# Reading a minibinder interface on Spo0F

The target was stage 0 sporulation protein F (Spo0F) from Bacillaceae, a response regulator in the phosphorelay that initiates sporulation. Its binding site was a mostly helical surface, with a hydrophobic stretch bordered by charged side chains and loops.

Target sequence: MAKEVLIVDDQPGIRLLLEEVVKGEGYAVACAETGREALDYIEANDPSLLVVDYNLPVMNGGELLHHLNETGYDKPAILMTGLSVESLGEEKNFHFVKKVVSKPFNIMDIRELITKIMQ

Starting minibinder, 71 residues: MSELKRLVEGLMESVPYFSKAARQILREAREKAGTFEEARKYLEEQYEKSGDALQIEFRAMIRLLDQAEAQ

This is the structural model for those sequences.
Amino acid sequence: MAKEVLIVDDQPGIRLLLEEVVKGEGYAVACAETGREALDYIEANDPSLLVVDYNLPVMNGGELLHHLNETGYDKPAILMTGLSVESLGEEKNFHFVKKVVSKPFNIMDIRELITKIMQ
Amino acid sequence: MSELKRLVEGLMESVPYFSKAARQILREAREKAGTFEEARKYLEEQYEKSGDALQIEFRAMIRLLDQAEAQ
């Protein structure tokens, strides 16, 4: 069974681009557009990596990460943000958040990061 | 033709994460194509000529173009 990456981003272009990156590396991919959808997916499944956008509708990325932290979530996550890293709350420091990536990001850099984490 | 150009421009604006090389090819597809099919064919040709990273980007572009056409 291939390891799975859950992509959480409400921008369709970003989801499609990341999906192609993930598939290109041989991993399974699931997508969610809100923090609520992502949380529901995580509770029903066990993805190996989260790629989460901070700015999400309904339940934003910060709220999602706080919930995961409170429940003892232990799989790696990449946090994406269009804001400065300094403007993020304590979410960037949660133990499972392995990297904060600024948007826009270089596609080859994110590919390498995903591969490194999934090793 | 005019509709295709508008959709391609929207794609470029909504996906700023593509490399400069990939965005250049998308602009060329806009200039060369009068239809979605012609643009897709051009992107597929560039896909076949490119390495791994660009192939990933071109595949994503083709999917975005198909999604826009279906709207």

The binder's fourth helix lay across target Leu16, Leu17, Val21, Ile107 and Met108, forming salt bridges to Glu19 and Glu20. A binder loop reached toward target Ile14 and Pro104.

All structures and binding effects here came from computation, not experiment. In each round, a script made substitutions in the template, meaning the best binder so far.

## The middle of helix 4 and the loop

Round 1 changed isoleucine 56 to lysine. The isoleucine had rested against target Glu20, Val21 and Arg111. Following this substitution, the binder was predicted to bind less tightly, and no reliable pose emerged. A positive charge probably sat poorly beside the target's nonpolar Val21 and positive Arg111, even with a glutamate nearby.

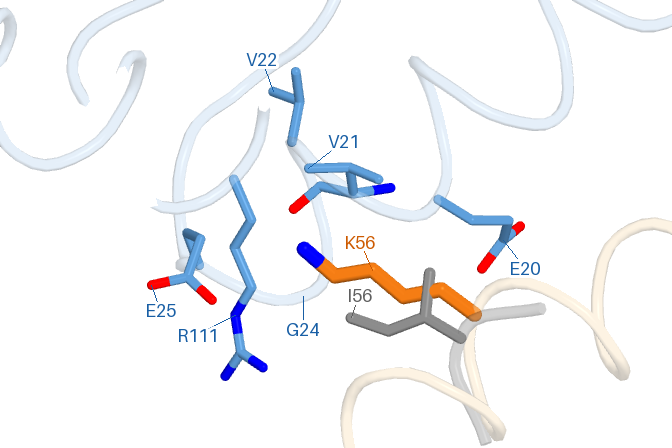
Isoleucine 56 to lysine, overlaid on the template's pose, with the old side chain gray, the new one orange and target residues, including Glu20, Val21 and Arg111, blue. In every panel, a dashed line is a polar contact in that particular model; the text follows the consensus of the predictions, so the two can differ.

Round 2 changed glutamate 57 to histidine, at a position touching target Ile107. The computed expectation was weaker binding. The variant could not be placed with confidence, but a rigid ring may have fitted less easily than a flexible chain.

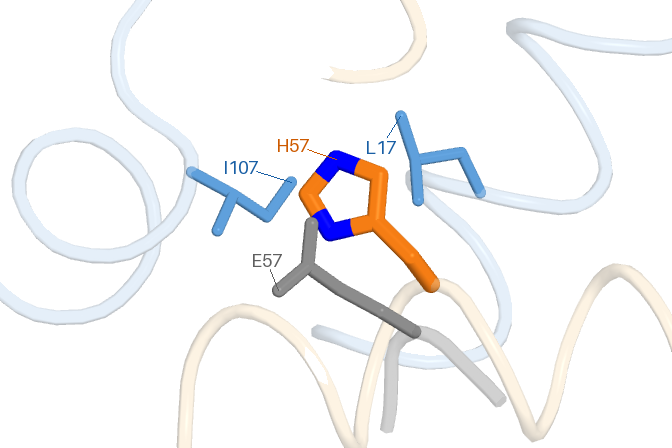
Glutamate 57 to histidine, beside target Leu17 and Ile107.

Round 3 combined tyrosine 17 to glycine, glutamate 57 to tyrosine and arginine 59 to lysine. In the binder's loop, Tyr17 had contacted target Ile14, Lys103, Pro104 and Phe105. Glu57 had met target Ile107, and Arg59 had formed a salt bridge with target Glu20. The set was predicted to underperform the template, with an uncertain pose. Removing the loop's large ring was one plausible cause among the three changes.

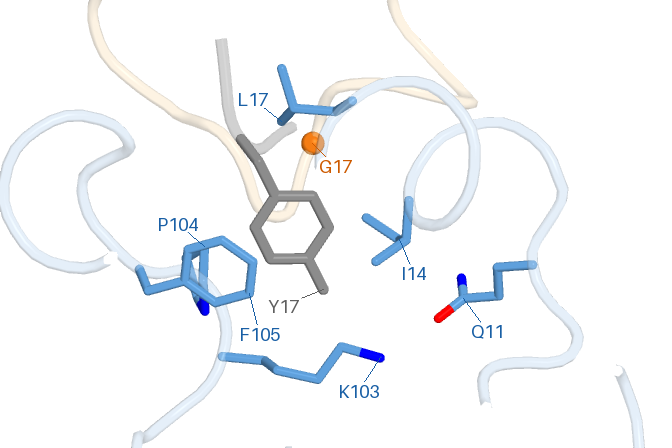
Tyrosine 17 to glycine, overlaid on the template's pose near target Ile14, Lys103, Pro104 and Phe105.

## Around target Arg111 and Pro12

Round 4, still on the starting design, changed serine 14 to aspartate, aspartate 52 to glutamate and isoleucine 56 to tyrosine. Ser14, in helix 1, had lacked a consistent partner, Asp52 had grazed target Arg111, and Ile56 had met target Glu20, Val21 and Arg111. With these substitutions, the binder was predicted to bind far more tightly, and it became the template.

Asp14 now lay against target Pro12, with a hydrogen bond between its backbone and that of target Gly13. Glu52 reached target Met108 and formed a salt bridge with target Arg111. Tyr56 covered target Glu20, Val21 and Ile107 while hydrogen bonding to the same arginine. Elsewhere, binder Tyr17, Phe18 and Leu64 picked up target Gln11, Gly13 and Pro12, respectively, and Tyr17 left target Phe105.

Glutamate's extra carbon may have supplied reach, while tyrosine offered a ring for the nonpolar surface and a hydroxyl for its polar border. No single substitution could be given the credit.

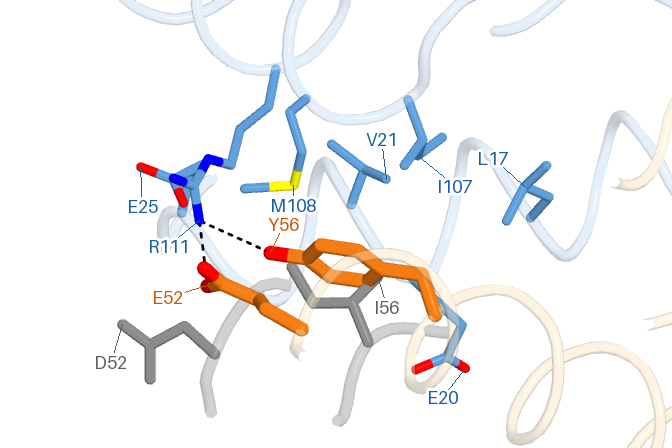
Isoleucine 56 to tyrosine and aspartate 52 to glutamate, with target Glu20, Val21, Ile107, Met108 and Arg111.

Round 5 changed tyrosine 56 to phenylalanine, glutamate 57 to isoleucine and arginine 63 to lysine. Tyr56 had hydrogen bonded to target Arg111, and Glu57 had touched target Leu17 in this template. Arg63 had lain on target Leu16 and paired with Glu19 and Glu20, close to the target's like-charged Lys23. The modelling suggested greatly weakened binding, without a dependable pose. Losing tyrosine's hydroxyl or arginine's broad charged group, which can span two carboxylates, might have contributed.

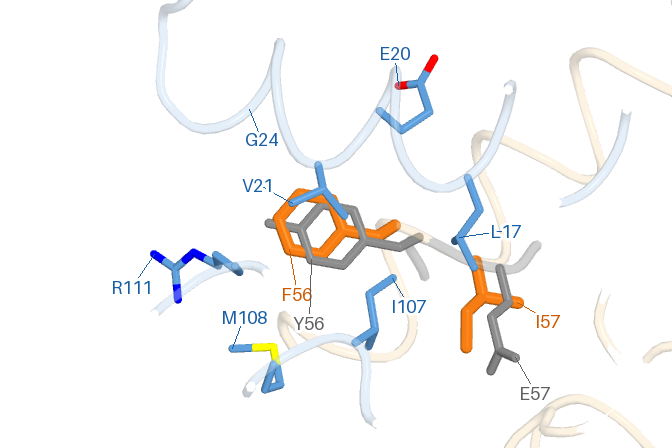
Tyrosine 56 to phenylalanine and glutamate 57 to isoleucine, near target Leu17, Val21, Ile107 and Arg111.

Round 6 changed glutamate 52 to phenylalanine, replacing the partner of target Met108 and Arg111. In predicted binding, it stood far below the template, and its contacts were unresolved. A bulky, rigid, nonpolar ring probably suited this partly charged spot less well than a flexible polar chain.

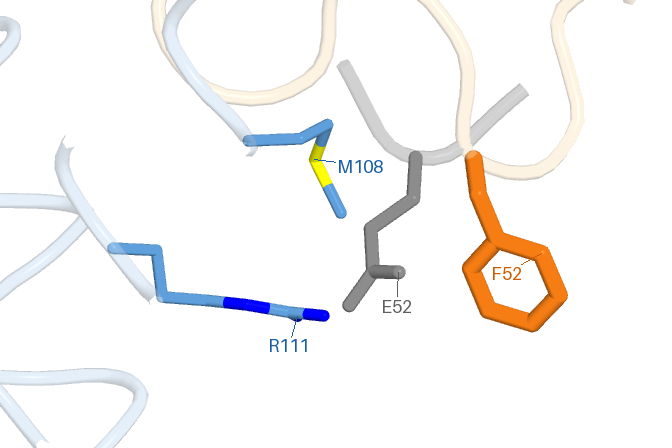
Glutamate 52 to phenylalanine, overlaid on the template's pose beside target Met108 and Arg111.

## The aromatic loop and the length of helix 4

Round 7 combined tyrosine 17 to tryptophan, tyrosine 56 to leucine and glutamate 57 to valine. Tyr17 had contacted target Gln11, Ile14, Lys103 and Pro104; Tyr56 had engaged target Glu20, Val21, Ile107 and Arg111; and Glu57 had met target Leu17. After these changes, the binder was expected to bind much less tightly. No trustworthy pose separated their effects, although leucine could not have reproduced the hydrogen bond from Tyr56.

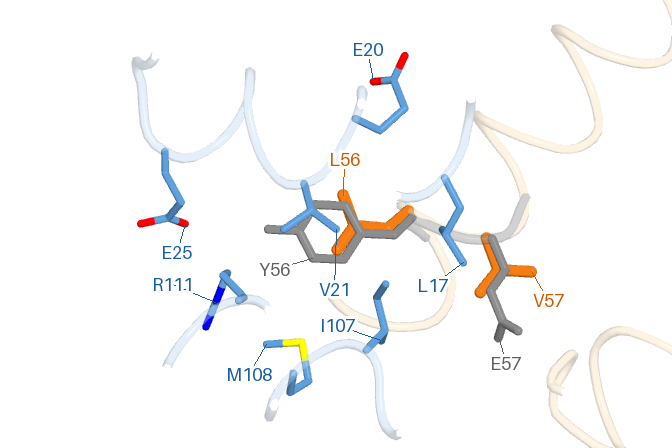
Tyrosine 56 to leucine and glutamate 57 to valine, facing target Leu17, Val21, Ile107 and Arg111.

Round 8 changed aspartate 14 to glutamate, arginine 59 to isoleucine and leucine 64 to serine. Asp14 had met target Pro12 and Gly13, Arg59 had paired with target Glu20, and Leu64 had covered target Pro12, Gly13 and Leu16. The prediction was that this greatly weakened binding. The pose was unclear, but giving up both a salt bridge and a hydrophobic side chain offered a plausible explanation.

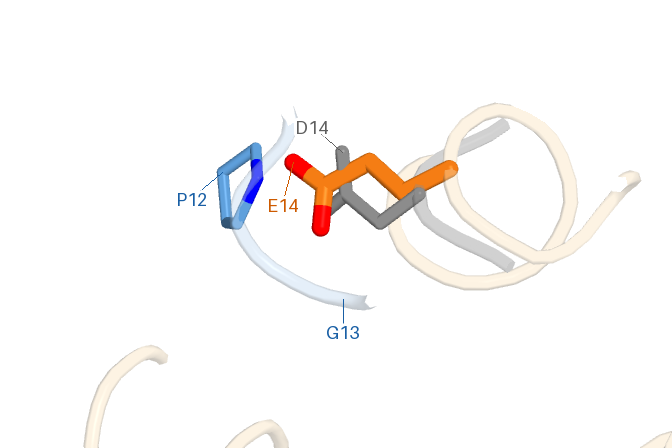
Aspartate 14 to glutamate, beside target Pro12 and Gly13.

Round 9 changed phenylalanine 18 to valine, tyrosine 56 to proline and arginine 63 to glutamate. Phe18 had touched target Gly13 and Leu17, Tyr56 had occupied the patch around target Val21, and Arg63 had bridged target Glu19 and Glu20. Against the template, the set fell far short in computed binding and had no convincing placement. Each change carried a possible cost: valine offered less surface, proline tends to disrupt helices, and glutamate put negative charge opposite two acids.

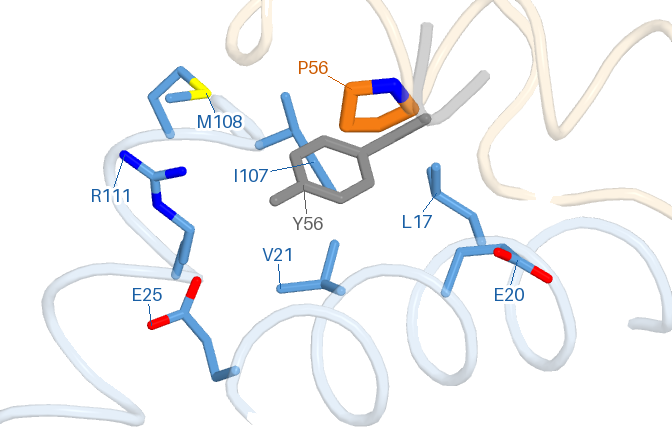
Tyrosine 56 to proline, overlaid on the template's pose near target Glu20, Val21, Ile107 and Arg111.

Round 10 changed only tyrosine 17 to leucine, where the ring had met target Gln11, Ile14, Lys103 and Pro104. Following this substitution, the binder was predicted to bind far less tightly. New contacts could not be assigned, but the result suggested that hydrophobicity alone was insufficient. A flat aromatic face can lie against proline and lysine in a way that branched leucine cannot.

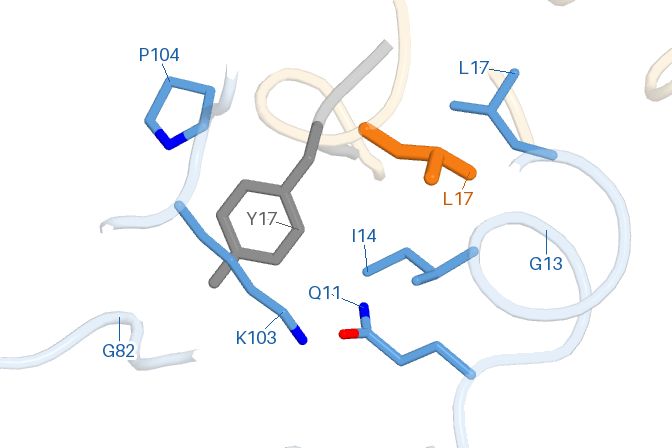
Tyrosine 17 to leucine, among target Gln11, Ile14, Lys103 and Pro104.

Round 11 paired tyrosine 17 to aspartate with alanine 53 to leucine. Tyr17 had occupied that same patch, and Ala53 had touched target Met108. The calculations pointed to much weaker binding and left the pose unsettled. Short, charged aspartate may have covered the patch poorly, or leucine may have crowded the target's methionine.

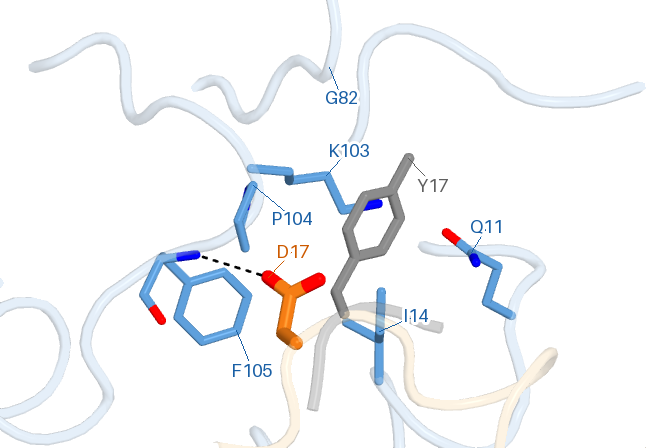
Tyrosine 17 to aspartate, near target Gln11, Ile14, Lys103 and Pro104.

Round 12 changed tyrosine 56 to methionine and arginine 59 to lysine. Both old residues had contacted target Glu20, with Tyr56 also reaching target Val21, Ile107 and Arg111. The pair was predicted to trail the template by a wide margin, without a reliable pose. Lysine preserved the charge, making the lost ring and hydroxyl a reasonable suspect, though neither change was tested alone.

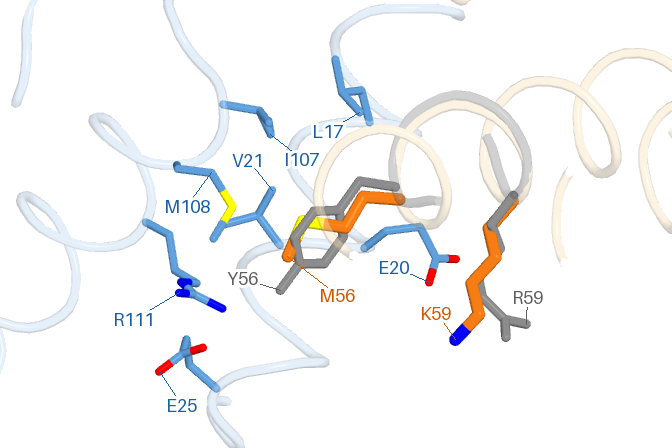
Tyrosine 56 to methionine and arginine 59 to lysine, with target Glu20, Val21, Ile107 and Arg111.

## The rim near target Gln11 and the body of the binder

Round 13 changed proline 16 to lysine in the template from round 4. This loop proline had only brushed target Gln11. With lysine there, the binder was predicted to bind far more tightly, and the substitution was carried forward. Lys16 also just brushed that glutamine, while binder Glu57 gained contact with target Ile107 and Asp14 lost its backbone hydrogen bond to target Gly13. These contacts did not explain so large a gain. Releasing proline's backbone constraint perhaps let the loop settle better.

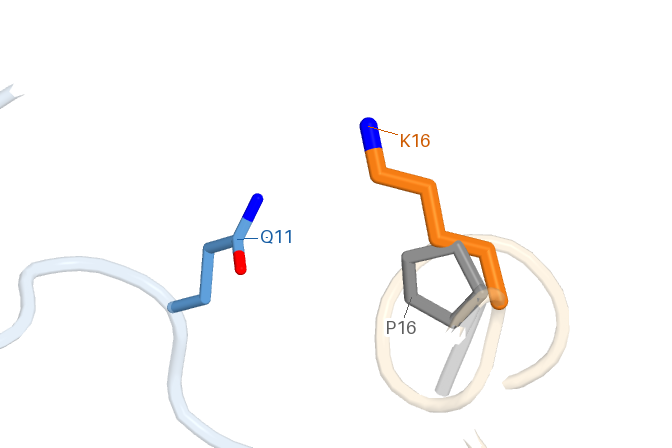
Proline 16 to lysine, beside target Gln11.

Round 14 changed aspartate 14 to proline and lysine 16 to glutamine. Asp14 had lightly touched target Pro12, Gly13 and Ile14, and Lys16 had grazed target Gln11. The expected effect was a large loss of binding. Binder Pro14 rested on target Pro12 and Gln16 still grazed target Gln11, so the contacts gave little explanation. Proline may have strained helix 1, or the lost charges may have mattered.

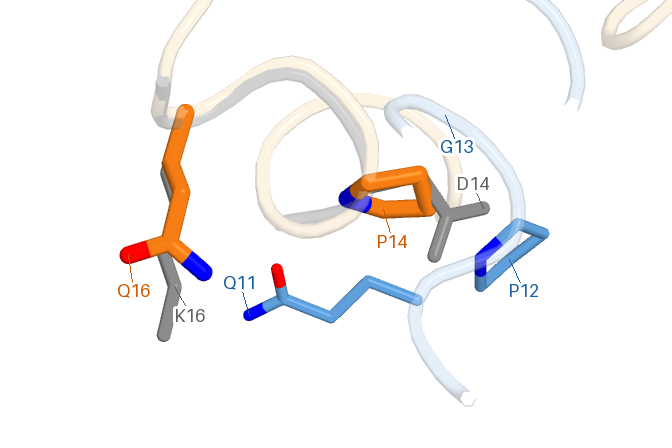
Aspartate 14 to proline and lysine 16 to glutamine, near target Gln11, Pro12 and Gly13.

Round 15 changed leucine 4 to phenylalanine in helix 1 and phenylalanine 58 to isoleucine in helix 4. Neither old residue had consistently touched the target. The pair outperformed the template in predicted binding and replaced it. The new residues made no lasting target contact either, so the benefit was presumably indirect, perhaps through the binder's own packing.

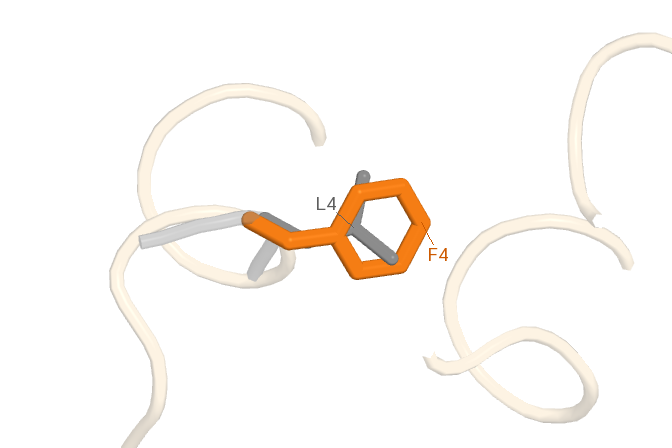
Leucine 4 to phenylalanine, with no target residue near enough to draw.

## The flanks at target Met108 and Pro104

Round 16 changed glutamate 52 to arginine, reversing the charge of a residue that had touched target Met108 and paired with target Arg111. Afterward, the binder was predicted to bind about as tightly as the template, which was retained. Arg52 kept the methionine contact, but the salt bridge disappeared, as did the hydrogen bond from binder Tyr56 to target Arg111. Both therefore seemed dispensable in this template.

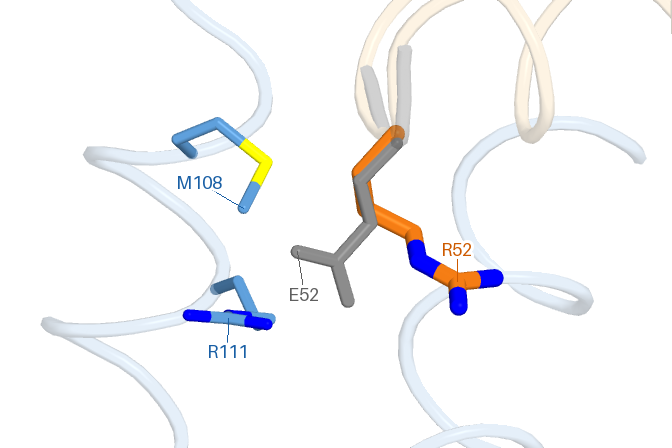
Glutamate 52 to arginine, beside target Met108 and Arg111.

Round 17 paired tyrosine 17 to tryptophan with glutamine 67 to aspartate. Tyr17 had met target Gln11, Ile14, Lys103 and Pro104, while Gln67 had skimmed target Leu16. The computed estimate left binding essentially unchanged, and neither substitution was kept. Trp17 hydrogen bonded to target Gln11 and lay against Ile14, Gly82, Lys103 and Pro104. Asp67 still skimmed target Leu16, and binder Ala53 gained target Ile107. Either aromatic residue apparently served at position 17, which shifted suspicion in round 7 toward the helix substitutions, although the templates differed.

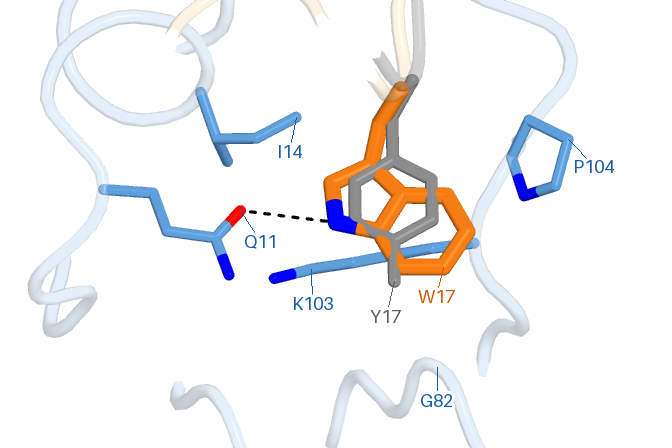
Tyrosine 17 to tryptophan, among target Gln11, Ile14, Gly82, Lys103 and Pro104.

Round 18 changed glutamate 52 to glutamine, neutralizing the partner of target Met108 and Arg111. It roughly matched the template in predicted binding and was not adopted. Gln52 kept the methionine contact and hydrogen bonded to the arginine, while binder Tyr56 lost its own bond to that arginine and Tyr17 left target Gln11. Length, flexibility and polarity seemed more important at position 52 than charge.

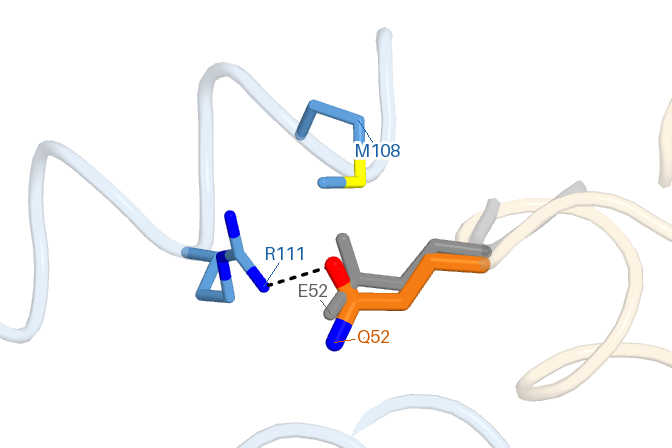
Glutamate 52 to glutamine, beside target Met108 and Arg111.

## The whole interface

The best design came from round 15 and was predicted to bind far more tightly than the start. It carried leucine 4 to phenylalanine, serine 14 to aspartate, proline 16 to lysine, aspartate 52 to glutamate, isoleucine 56 to tyrosine and phenylalanine 58 to isoleucine.

Final sequence: MSEFKRLVEGLMEDVKYFSKAARQILREAREKAGTFEEARKYLEEQYEKSGEALQYEIRAMIRLLDQAEAQ

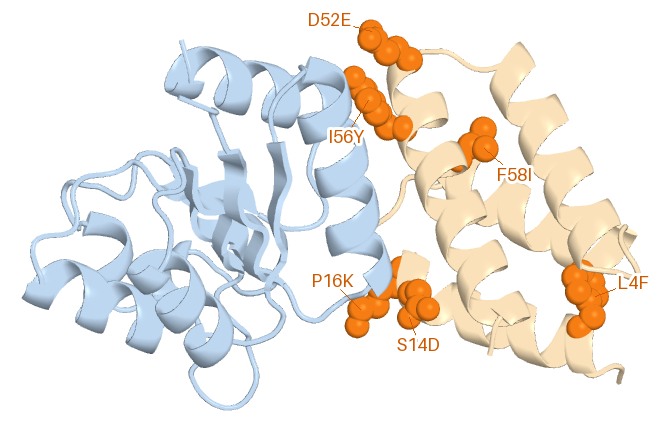
The whole final complex, with the target pale blue, the binder pale orange and side chains that differ from the start shown as orange spheres.

The predictions favored two aromatic anchors on the binder: tyrosine or tryptophan at position 17, against target Ile14, Lys103 and Pro104, and tyrosine at 56, across target Val21 and Ile107. Nonpolar binder residues Phe18, Ala60 and Leu64 covered the target helix from Pro12 to Leu17, with small Ala53 against target Met108. Binder Glu57 lay on target Leu17 and Ile107, and Arg59 and Arg63 complemented the target's acidic patch at Glu19 and Glu20. Several of these preferences rested only on modelled contacts or combined substitutions.

At the binder's edges, the predictions favored a long polar side chain at 52, whatever its charge, and lysine over proline at 16. Away from the interface, they favored Phe4 together with Ile58. They argued against leucine at 17, phenylalanine at 52, lysine at 56 and histidine at 57. Less directly, they discouraged small residues at 17, proline at helical positions 14 and 56, and negative charge facing the target's glutamates.